# Minibinder Design Against a DUF3263 Domain Protein

The target was a DUF3263 domain-containing protein from Rhodococcus opacus.

Target sequence: MNRTDRQIARFVVMWAPFGWPPEDNAFVEFGMTSERLYSRCIEIIAVARRNHDLAHEEQTLVSRLAAVLMRRRVARLSERVA

Starting minibinder: MPEIIRRLIKFVLKILKNPGEVRKNKKEYLKKIDEFKKEVKKSNIPEEDKKALEELIEEMYDYLFFYPQ

The two are predicted to dock like this:
């Protein structure tokens, strides 16, 4: 897993108890909007699926990232349908 | 709320809240995700909602793929 992908995944996972990372924080850290950060996380997971040499800690990190994306999706679905 | 959306949200939350059961029964959970994917494809809900559910389904596959094994 490349260093930038680990840094982004760790950042998103660290924010998870508070929700999706605030726009200002994502911009300061990575120069990304909230939506670009989400799209980047989707790509990080796609690349990780093709990597046969992921360490256990990296697999765990990506699993946690996927869980954050699922929770974000559920929240947005609940908001939109309500 | 459309019933398919409610059912899928409930299923996702069950997966996230029950890591031990999911680990022990991963094949069974993957089969249920496959069934939801087919049901979403056949659904007559608004296209925007259908796309969101299809994306959620892909996120569930990703979660289970990397889930501590």
């Amino acid at each position: 897993m490349n260093r930038t992908d680990r840094q982004i995944a760790r950042f998103v996972v660290m924010w998870a108890p508070f929700g999706w990372p605030p726009e200002d924080n994502a911009f300061v850290e990575f120069g990304m909007t909230s939506e670009r950060l989400y799209s980047r996380c989707i790509e990080i997971i796609a690349v990780a699926r093709r990597n046969h040499d992921l360490a256990h800690e990296e697999q765990t990190l990506v699993s946690r990232l996927a869980a954050v994306l699922m929770r974000r999706r559920v929240a947005r679905l609940s908001e939109r349908v309500a | 709320m459309p019933e398919i959306i409610r059912r899928l949200i409930k299923f996702v939350l069950k997966i996230l809240k029950n890591p031990g059961e999911v680990r022990k029964n991963k094949k069974e959970y993957l089969k249920k995700i496959d069934e939801f994917k087919k049901e979403v494809k056949k659904s007559n809900i608004p296209e925007e909602d259908k796309k969101a559910l299809e994306e959620l389904i892909e996120e569930m596959y990703d979660y289970l793929f990397f889930y501590p094994q």

All structures and binding effects described here were computed, so however plausible they seem, they are predictions and not measurements.

## 1. Ala52Gln/Leu53Met

The starting design served as the first template, and both mutations fell in its third helix. Binder Ala52 had only grazed target Arg73 and Leu77, while its neighbor Leu53 packed against Leu77.

Predicted affinity stayed about the same, and the template was kept. Gln52 formed a hydrogen bond to Arg73, which binder Glu59 now also packed against. Met53, however, found no stable contact, and the salt bridge between binder Glu48 and target Arg80 disappeared. These gains and losses may have roughly cancelled.

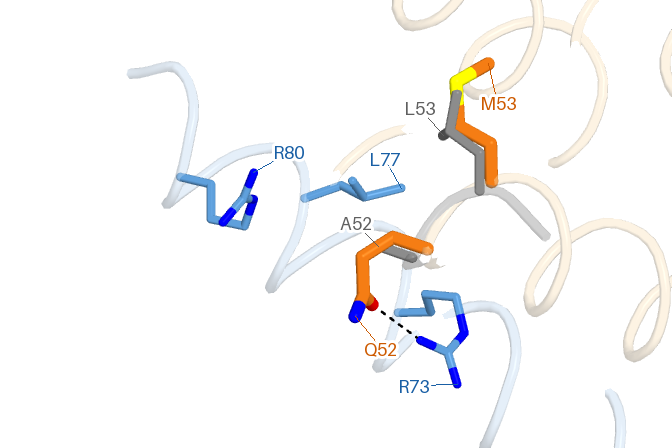
Ala52Gln/Leu53Met near target Arg73, Leu77 and Arg80, with old side chains in gray, new ones in orange and target residues in blue. Throughout, dashed lines are the polar contacts of just the one model drawn; the discussion ignores those that don't recur across predictions.

## 2. Phe65Asp

Near the end of the binder's third helix, Phe65 rested against target Arg49. This mutation replaced its aromatic ring with a short, negatively charged side chain.

The variant underperformed in silico and was dropped. Asp65 did form a salt bridge with Arg49, so pairing opposite charges was not enough. Perhaps an acid was a poor fit here: a carboxylate is costly to pull away from water, and this one lay about a helical turn from binder Asp62, which already paired with the same arginine.

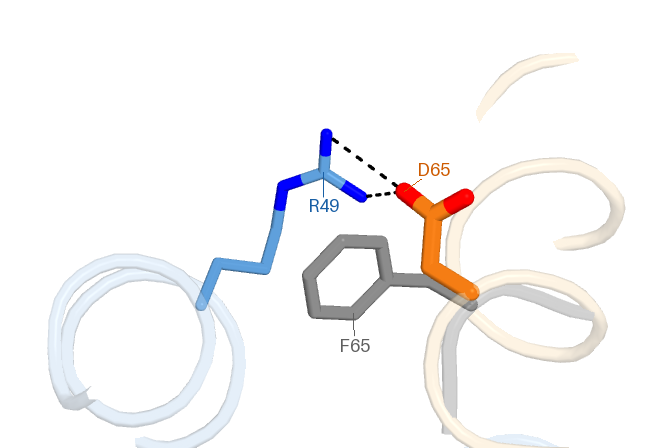
Phe65Asp beside target Arg49.

## 3. Tyr61Asp

Binder Tyr61, one turn earlier in the same helix, made only marginal contact with target Arg49. It too was changed to aspartate.

Predicted affinity increased, and Tyr61Asp became part of the template. Asp61 formed a salt bridge with Arg49, a likely source of the gain, since it replaced a side chain that had offered the target little. The same type of residue, reaching the same arginine, had thus given opposite results at positions 61 and 65. The placement of a charge seemed to matter as much as its sign.

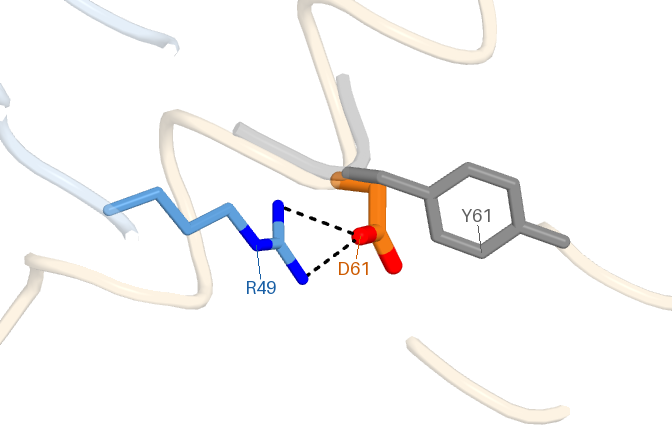
Tyr61Asp beside target Arg49.

## 4. Glu58Gln/Tyr67Met

Glu58, in the binder's third helix, had no lasting contact with the target. Tyr67, in the tail after that helix, just brushed target Ser63.

The pair produced a predicted gain, and both mutations joined Tyr61Asp in the template. Gln58 lightly touched target Arg49, Met67 stayed at the fringe of Ser63, and binder Ala52 now packed against target Arg73. Such small shifts did not clearly explain the improvement. Because the mutations were made together, neither could be credited alone.

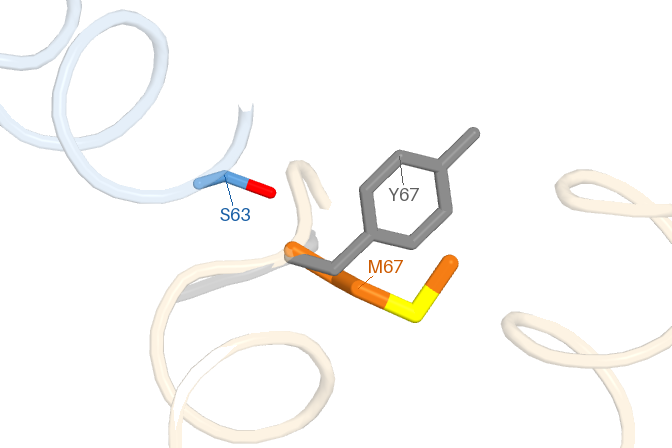
Tyr67Met beside target Ser63.

## 5. Leu16Tyr

Leu16, in the binder's first helix, packed against target Ala67, Met70 and Arg71. Tyrosine put a larger, flatter side chain with a polar tip in its place.

By the model, this variant was less likely to bind, so leucine stayed. Tyr16 still packed against Ala67 and Arg71 and added a hydrogen bond to Arg71, but it no longer reached Met70. Elsewhere, binder Leu56 picked up target Val74 and binder Glu59 picked up Met70, while Ala52 lost Arg73. The fit of an aliphatic side chain against methionine was probably worth more than the new hydrogen bond.

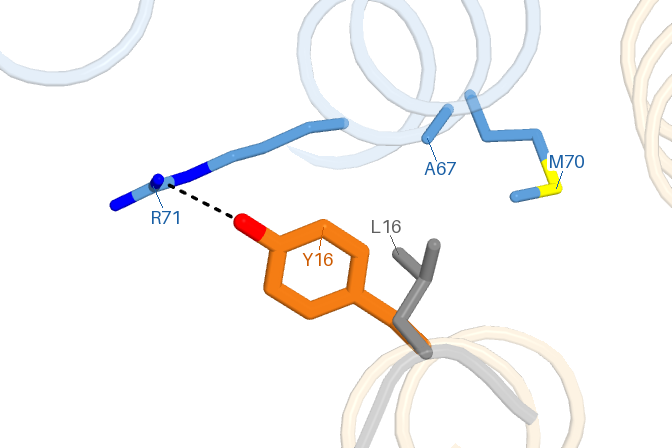
Leu16Tyr with target Ala67, Met70 and Arg71.

## 6. Glu21Asp

Glu21 lay in the binder's second helix and made no consistent contact with the target. The mutation shortened it while preserving its charge.

There was no clear change in predicted affinity, and the template stood. Asp21 likewise stayed out of the interface, which probably accounted for the result. A new contact between binder Pro68 and target His56 brought no evident benefit.

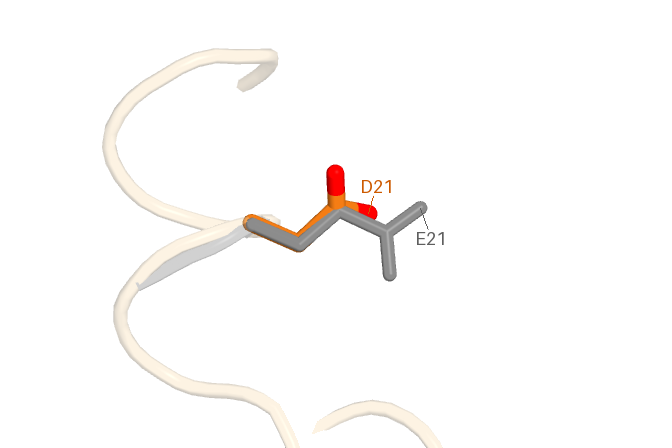
Glu21Asp, with no target residue close enough to be drawn.

## 7. Lys10Gln

This mutation removed a positive charge from the binder's first helix, where Lys10 had no regular partner on the target.

The variant performed on a par with the template in silico and was not adopted. Gln10 found no partner either. Although the target site was rich in arginines, removing a like charge apparently did little at a position that did not engage them.

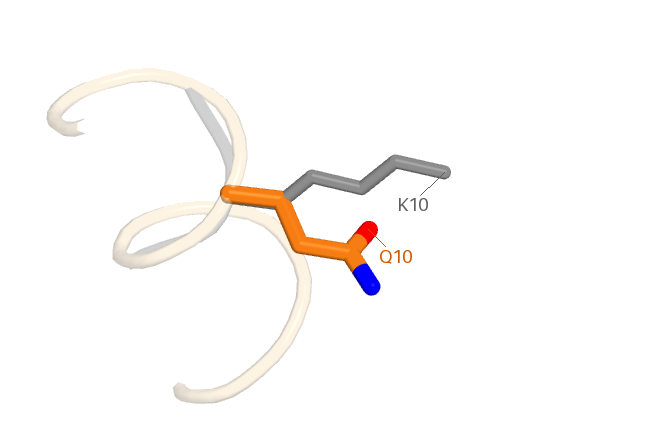
Lys10Gln, with no target residue near enough to appear.

## 8. Asp49Leu

Early in the binder's third helix, Asp49 formed a salt bridge with target Arg80. Leucine offered a similarly branched shape without the charge.

The model showed neither a gain nor a loss, and Asp49 remained. Leu49 only skimmed target Leu77 and Arg80. Binder Ile9 and Leu56 gained packing against target Val74, while Ala52 lost its contact with Arg73. The salt bridge seemed dispensable, perhaps because binder Glu48 also paired with Arg80, or because the added packing compensated.

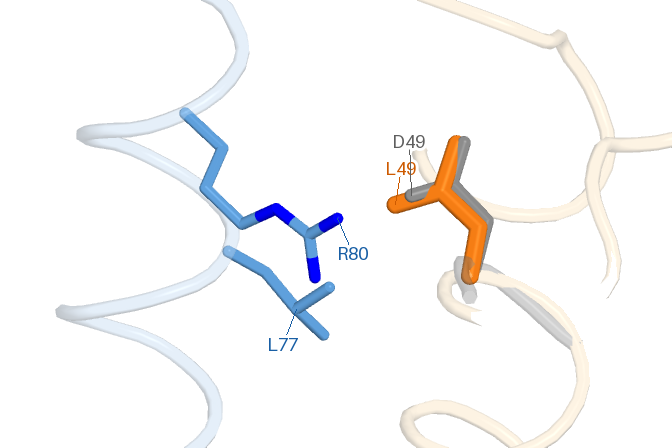
Asp49Leu near target Leu77 and Arg80.

## 9. Met60Leu/Phe65Lys

Both positions belonged to the binder's third helix. Met60 packed against target Met70, and Phe65 lay against target Arg49.

Predicted affinity was essentially unchanged, so neither mutation was carried forward. Leu60 preserved the contact with Met70, whereas Lys65 made no steady contact. The surrounding packing shifted: binder Ile9, Leu13 and Leu56 met target Val74, while binder Val12, Ala52 and Leu53 lost their hold on Met70, Arg73 and Leu77, respectively.

The ring at position 65 could therefore be removed without a net penalty in this setting. That suggested the earlier loss with Phe65Asp owed something to aspartate itself, although the different template and the accompanying Met60Leu left the comparison uncertain.

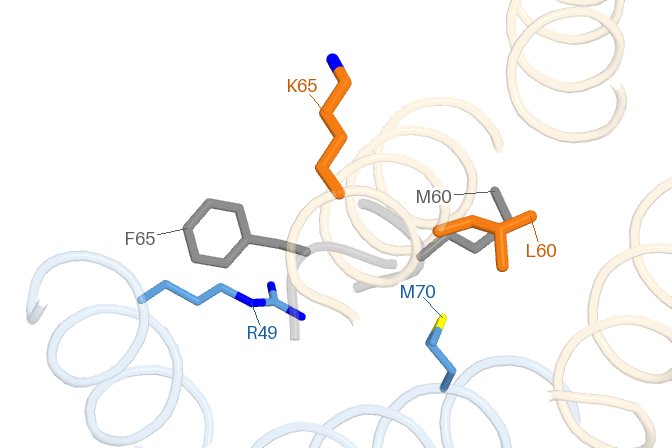
Met60Leu/Phe65Lys with target Arg49 and Met70.

## 10. Leu13Val

Leu13, in the binder's first helix, made glancing contact with target Val74. Valine was shorter but still hydrophobic.

The variant was about as likely to bind as the template, by the model, and was set aside. Val13 no longer held any contact with the target. The original touch had probably been too light for its loss to matter.

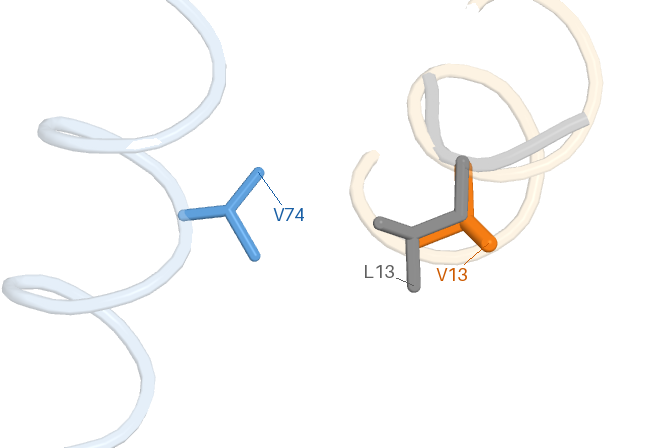
Leu13Val near target Val74.

## 11. Leu53Val/Phe66Ala

Binder Leu53 packed against target Leu77. Phe66, at the end of the third helix, sat in a pocket lined by target Ala48, Arg49, Leu54, Gln59, Val62 and Ser63. Both side chains were made smaller.

The result was a predicted loss, and the template was retained. Val53 still packed against Leu77, but Ala66 reached only Val62 and Ser63. Binder Ile9 and Leu56 gained target Val74, and Ala52 lost Arg73. Leaving much of the pocket empty was the likelier cause, though valine's weak preference for helices could also have contributed.

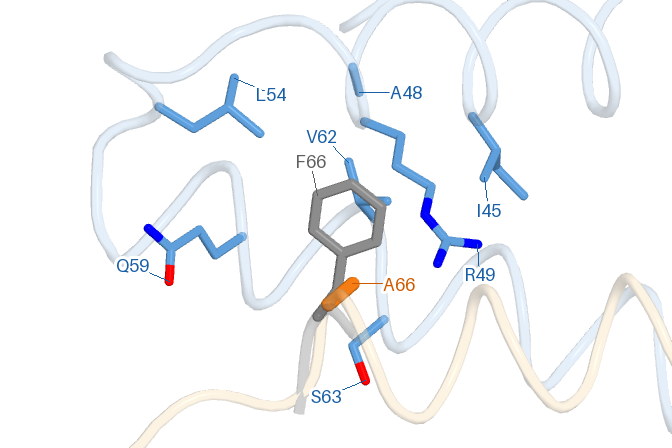
Phe66Ala among target Ile45, Ala48, Arg49, Leu54, Gln59, Val62 and Ser63.

## 12. Ile9Ser/Phe66His

Ile9, in the binder's first helix, lightly touched target Val74, Leu77 and Ser78. Its replacement by serine was combined with a smaller, more polar ring in the pocket occupied by Phe66.

Predicted affinity decreased, and both mutations were discarded. Ser9 packed against Val74. His66 kept target Ala48, Arg49, Val62 and Ser63 but lost Leu54 and Gln59. Binder Leu13 and Leu56 also gained Val74 and Glu59 gained target Ile42, while Leu53 lost Leu77. Histidine may have been too small and polar for the pocket, but its effect could not be separated from the removal of hydrophobic bulk at position 9.

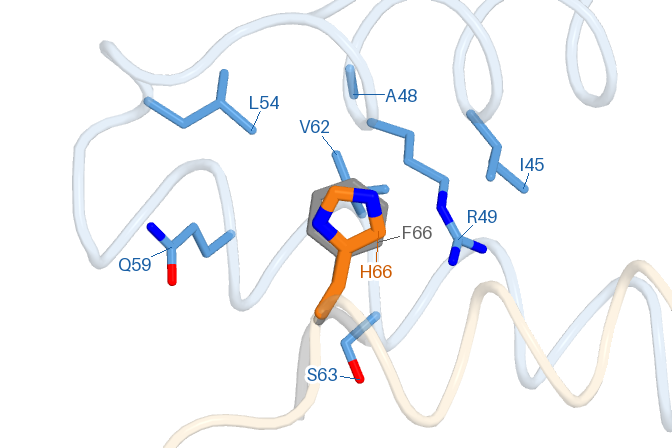
Phe66His among target Ile45, Ala48, Arg49, Leu54, Gln59, Val62 and Ser63.

## 13. Phe66Tyr

Here binder Phe66 was mutated alone. The ring that lay between target Ala48, Arg49, Leu54, Gln59, Val62 and Ser63 received a hydroxyl group.

This variant underperformed the template in silico, and phenylalanine was kept. Tyr66 hydrogen-bonded to the backbone of Ala48 and Arg49 and retained most of the pocket packing, except against Ala48. Farther away, binder Leu13 gained target Val74, but Leu53 lost Leu77 and Glu55 lost its packing against Arg73.

Accommodating the hydroxyl may have cost desolvation energy or nudged the helix out of its preferred position. Together with the alanine and histidine variants, this pointed to a pocket suited to a nonpolar ring of phenylalanine's size.

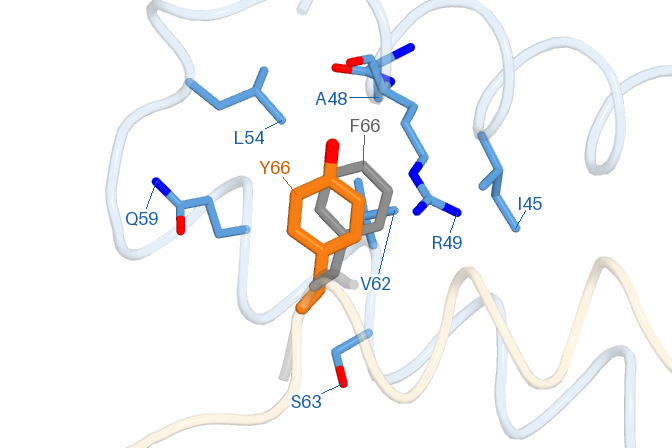
Phe66Tyr among target Ile45, Ala48, Arg49, Leu54, Gln59, Val62 and Ser63.

## 14. Pro46Leu

Pro46, in the loop leading into the binder's third helix, had no persistent contact with the target. Leucine gave that position a freer backbone and a longer side chain.

No appreciable difference in predicted affinity emerged, and the proline stayed. Leu46 came just within reach of target Arg80, probably too lightly to add useful packing.

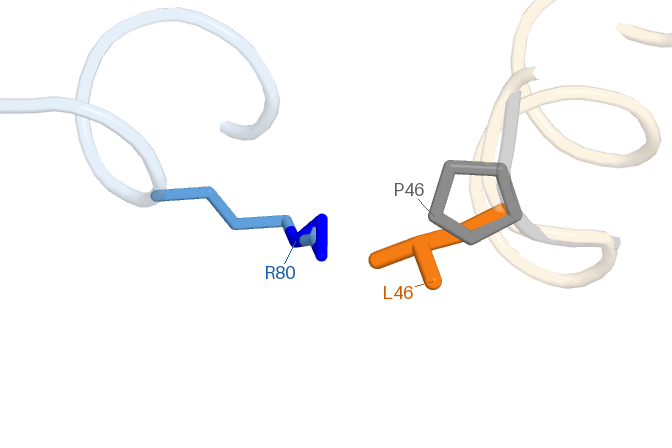
Pro46Leu near target Arg80.

## 15. Asp62Trp/Tyr63His

In the binder's third helix, Asp62 packed against target Ile45 and formed a salt bridge with Arg49. Binder Tyr63 packed against target Ser63, Ala67 and Met70.

The variant roughly matched the template in silico and did not replace it. Trp62 spread across target Ile42, Ile45, Ala46 and Arg49. His63 kept Met70, lost Ala67 and hydrogen-bonded to Ser63 through both backbone and side-chain atoms. Neither position 62 nor binder Asp61 retained its salt bridge to Arg49. Broader packing and new hydrogen bonds may have offset those losses, suggesting that charge pairing was only one way to engage this patch.

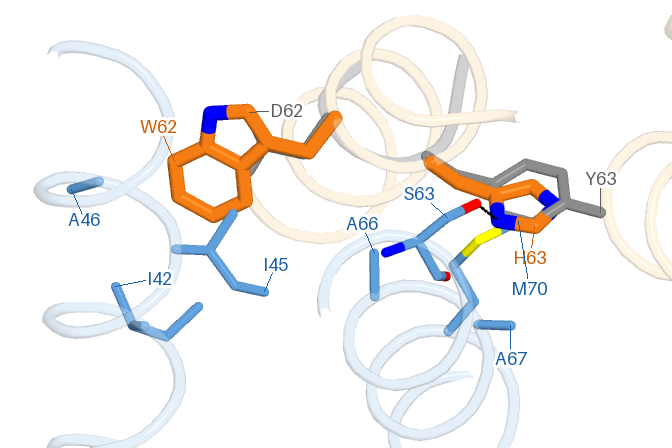
Asp62Trp/Tyr63His with target Ile42, Ile45, Ala46, Ser63, Ala66, Ala67 and Met70.

## 16. Ala52Val/Glu55Leu

Binder Ala52 and Glu55, about a turn apart in the third helix, both packed against target Arg73, and Glu55 also formed a salt bridge with it. The mutations made this surface more hydrophobic.

Predicted affinity held level, leaving the template unchanged. Val52 packed against Arg73 and target Leu77, and Leu55 stayed against Arg73. Binder Glu59 took up a salt bridge with that arginine, which may have made up for the lost acid.

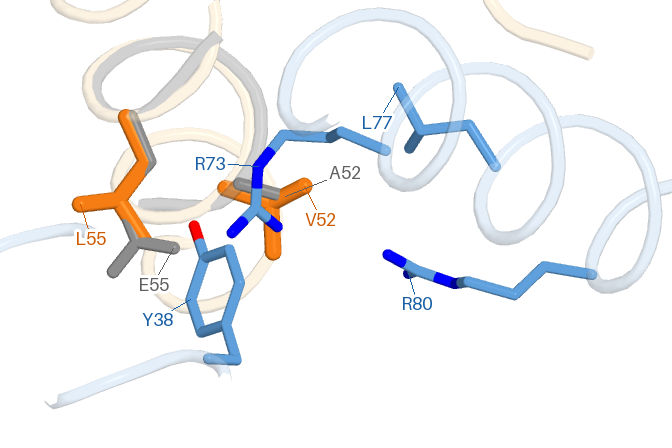
Ala52Val/Glu55Leu with target Tyr38, Arg73, Leu77 and Arg80.

## The final design and what the target favored

The best design overall was variant 4, carrying Glu58Gln/Tyr61Asp/Tyr67Met. It outperformed the starting design in silico, and its interface was predicted with confidence.

Final minibinder: MPEIIRRLIKFVLKILKNPGEVRKNKKEYLKKIDEFKKEVKKSNIPEEDKKALEELIQEMDDYLFFMPQ

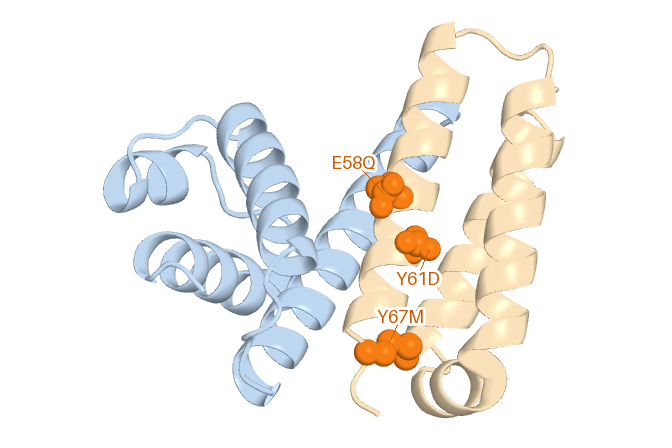
The final complex, with the target in pale blue, the binder in pale orange and side chains that differ from the start as orange spheres.

The predictions favored a hydrophobic contact surface edged with acidic residues. Binder Phe66 was preferred in the pocket around target Ala48, Leu54 and Val62, and binder Leu16 against target Ala67, Met70 and Arg71. Binder Val12, Leu56, Met60 and Tyr63 also gathered around Met70, and Leu53 covered target Leu77. Nonpolar or aromatic side chains appeared to suit these positions, though Val12 and Leu56 were never mutated and polar His63 was tolerated alongside Trp62.

Among the charged positions, the model favored aspartate at binder position 61, facing target Arg49. The salt bridges from binder Asp49, Glu55 and Asp62 to target Arg80, Arg73 and Arg49, respectively, were each replaceable in the variants tried. Gln58 and Met67 were favored as a pair, while the substitutions at binder positions 10, 13, 21 and 46 mattered little.

The predictions argued against aspartate at position 65, tyrosine at 16, and smaller or more polar side chains at 66. They gave no reason to trade well-fitted nonpolar packing for an extra hydrogen bond.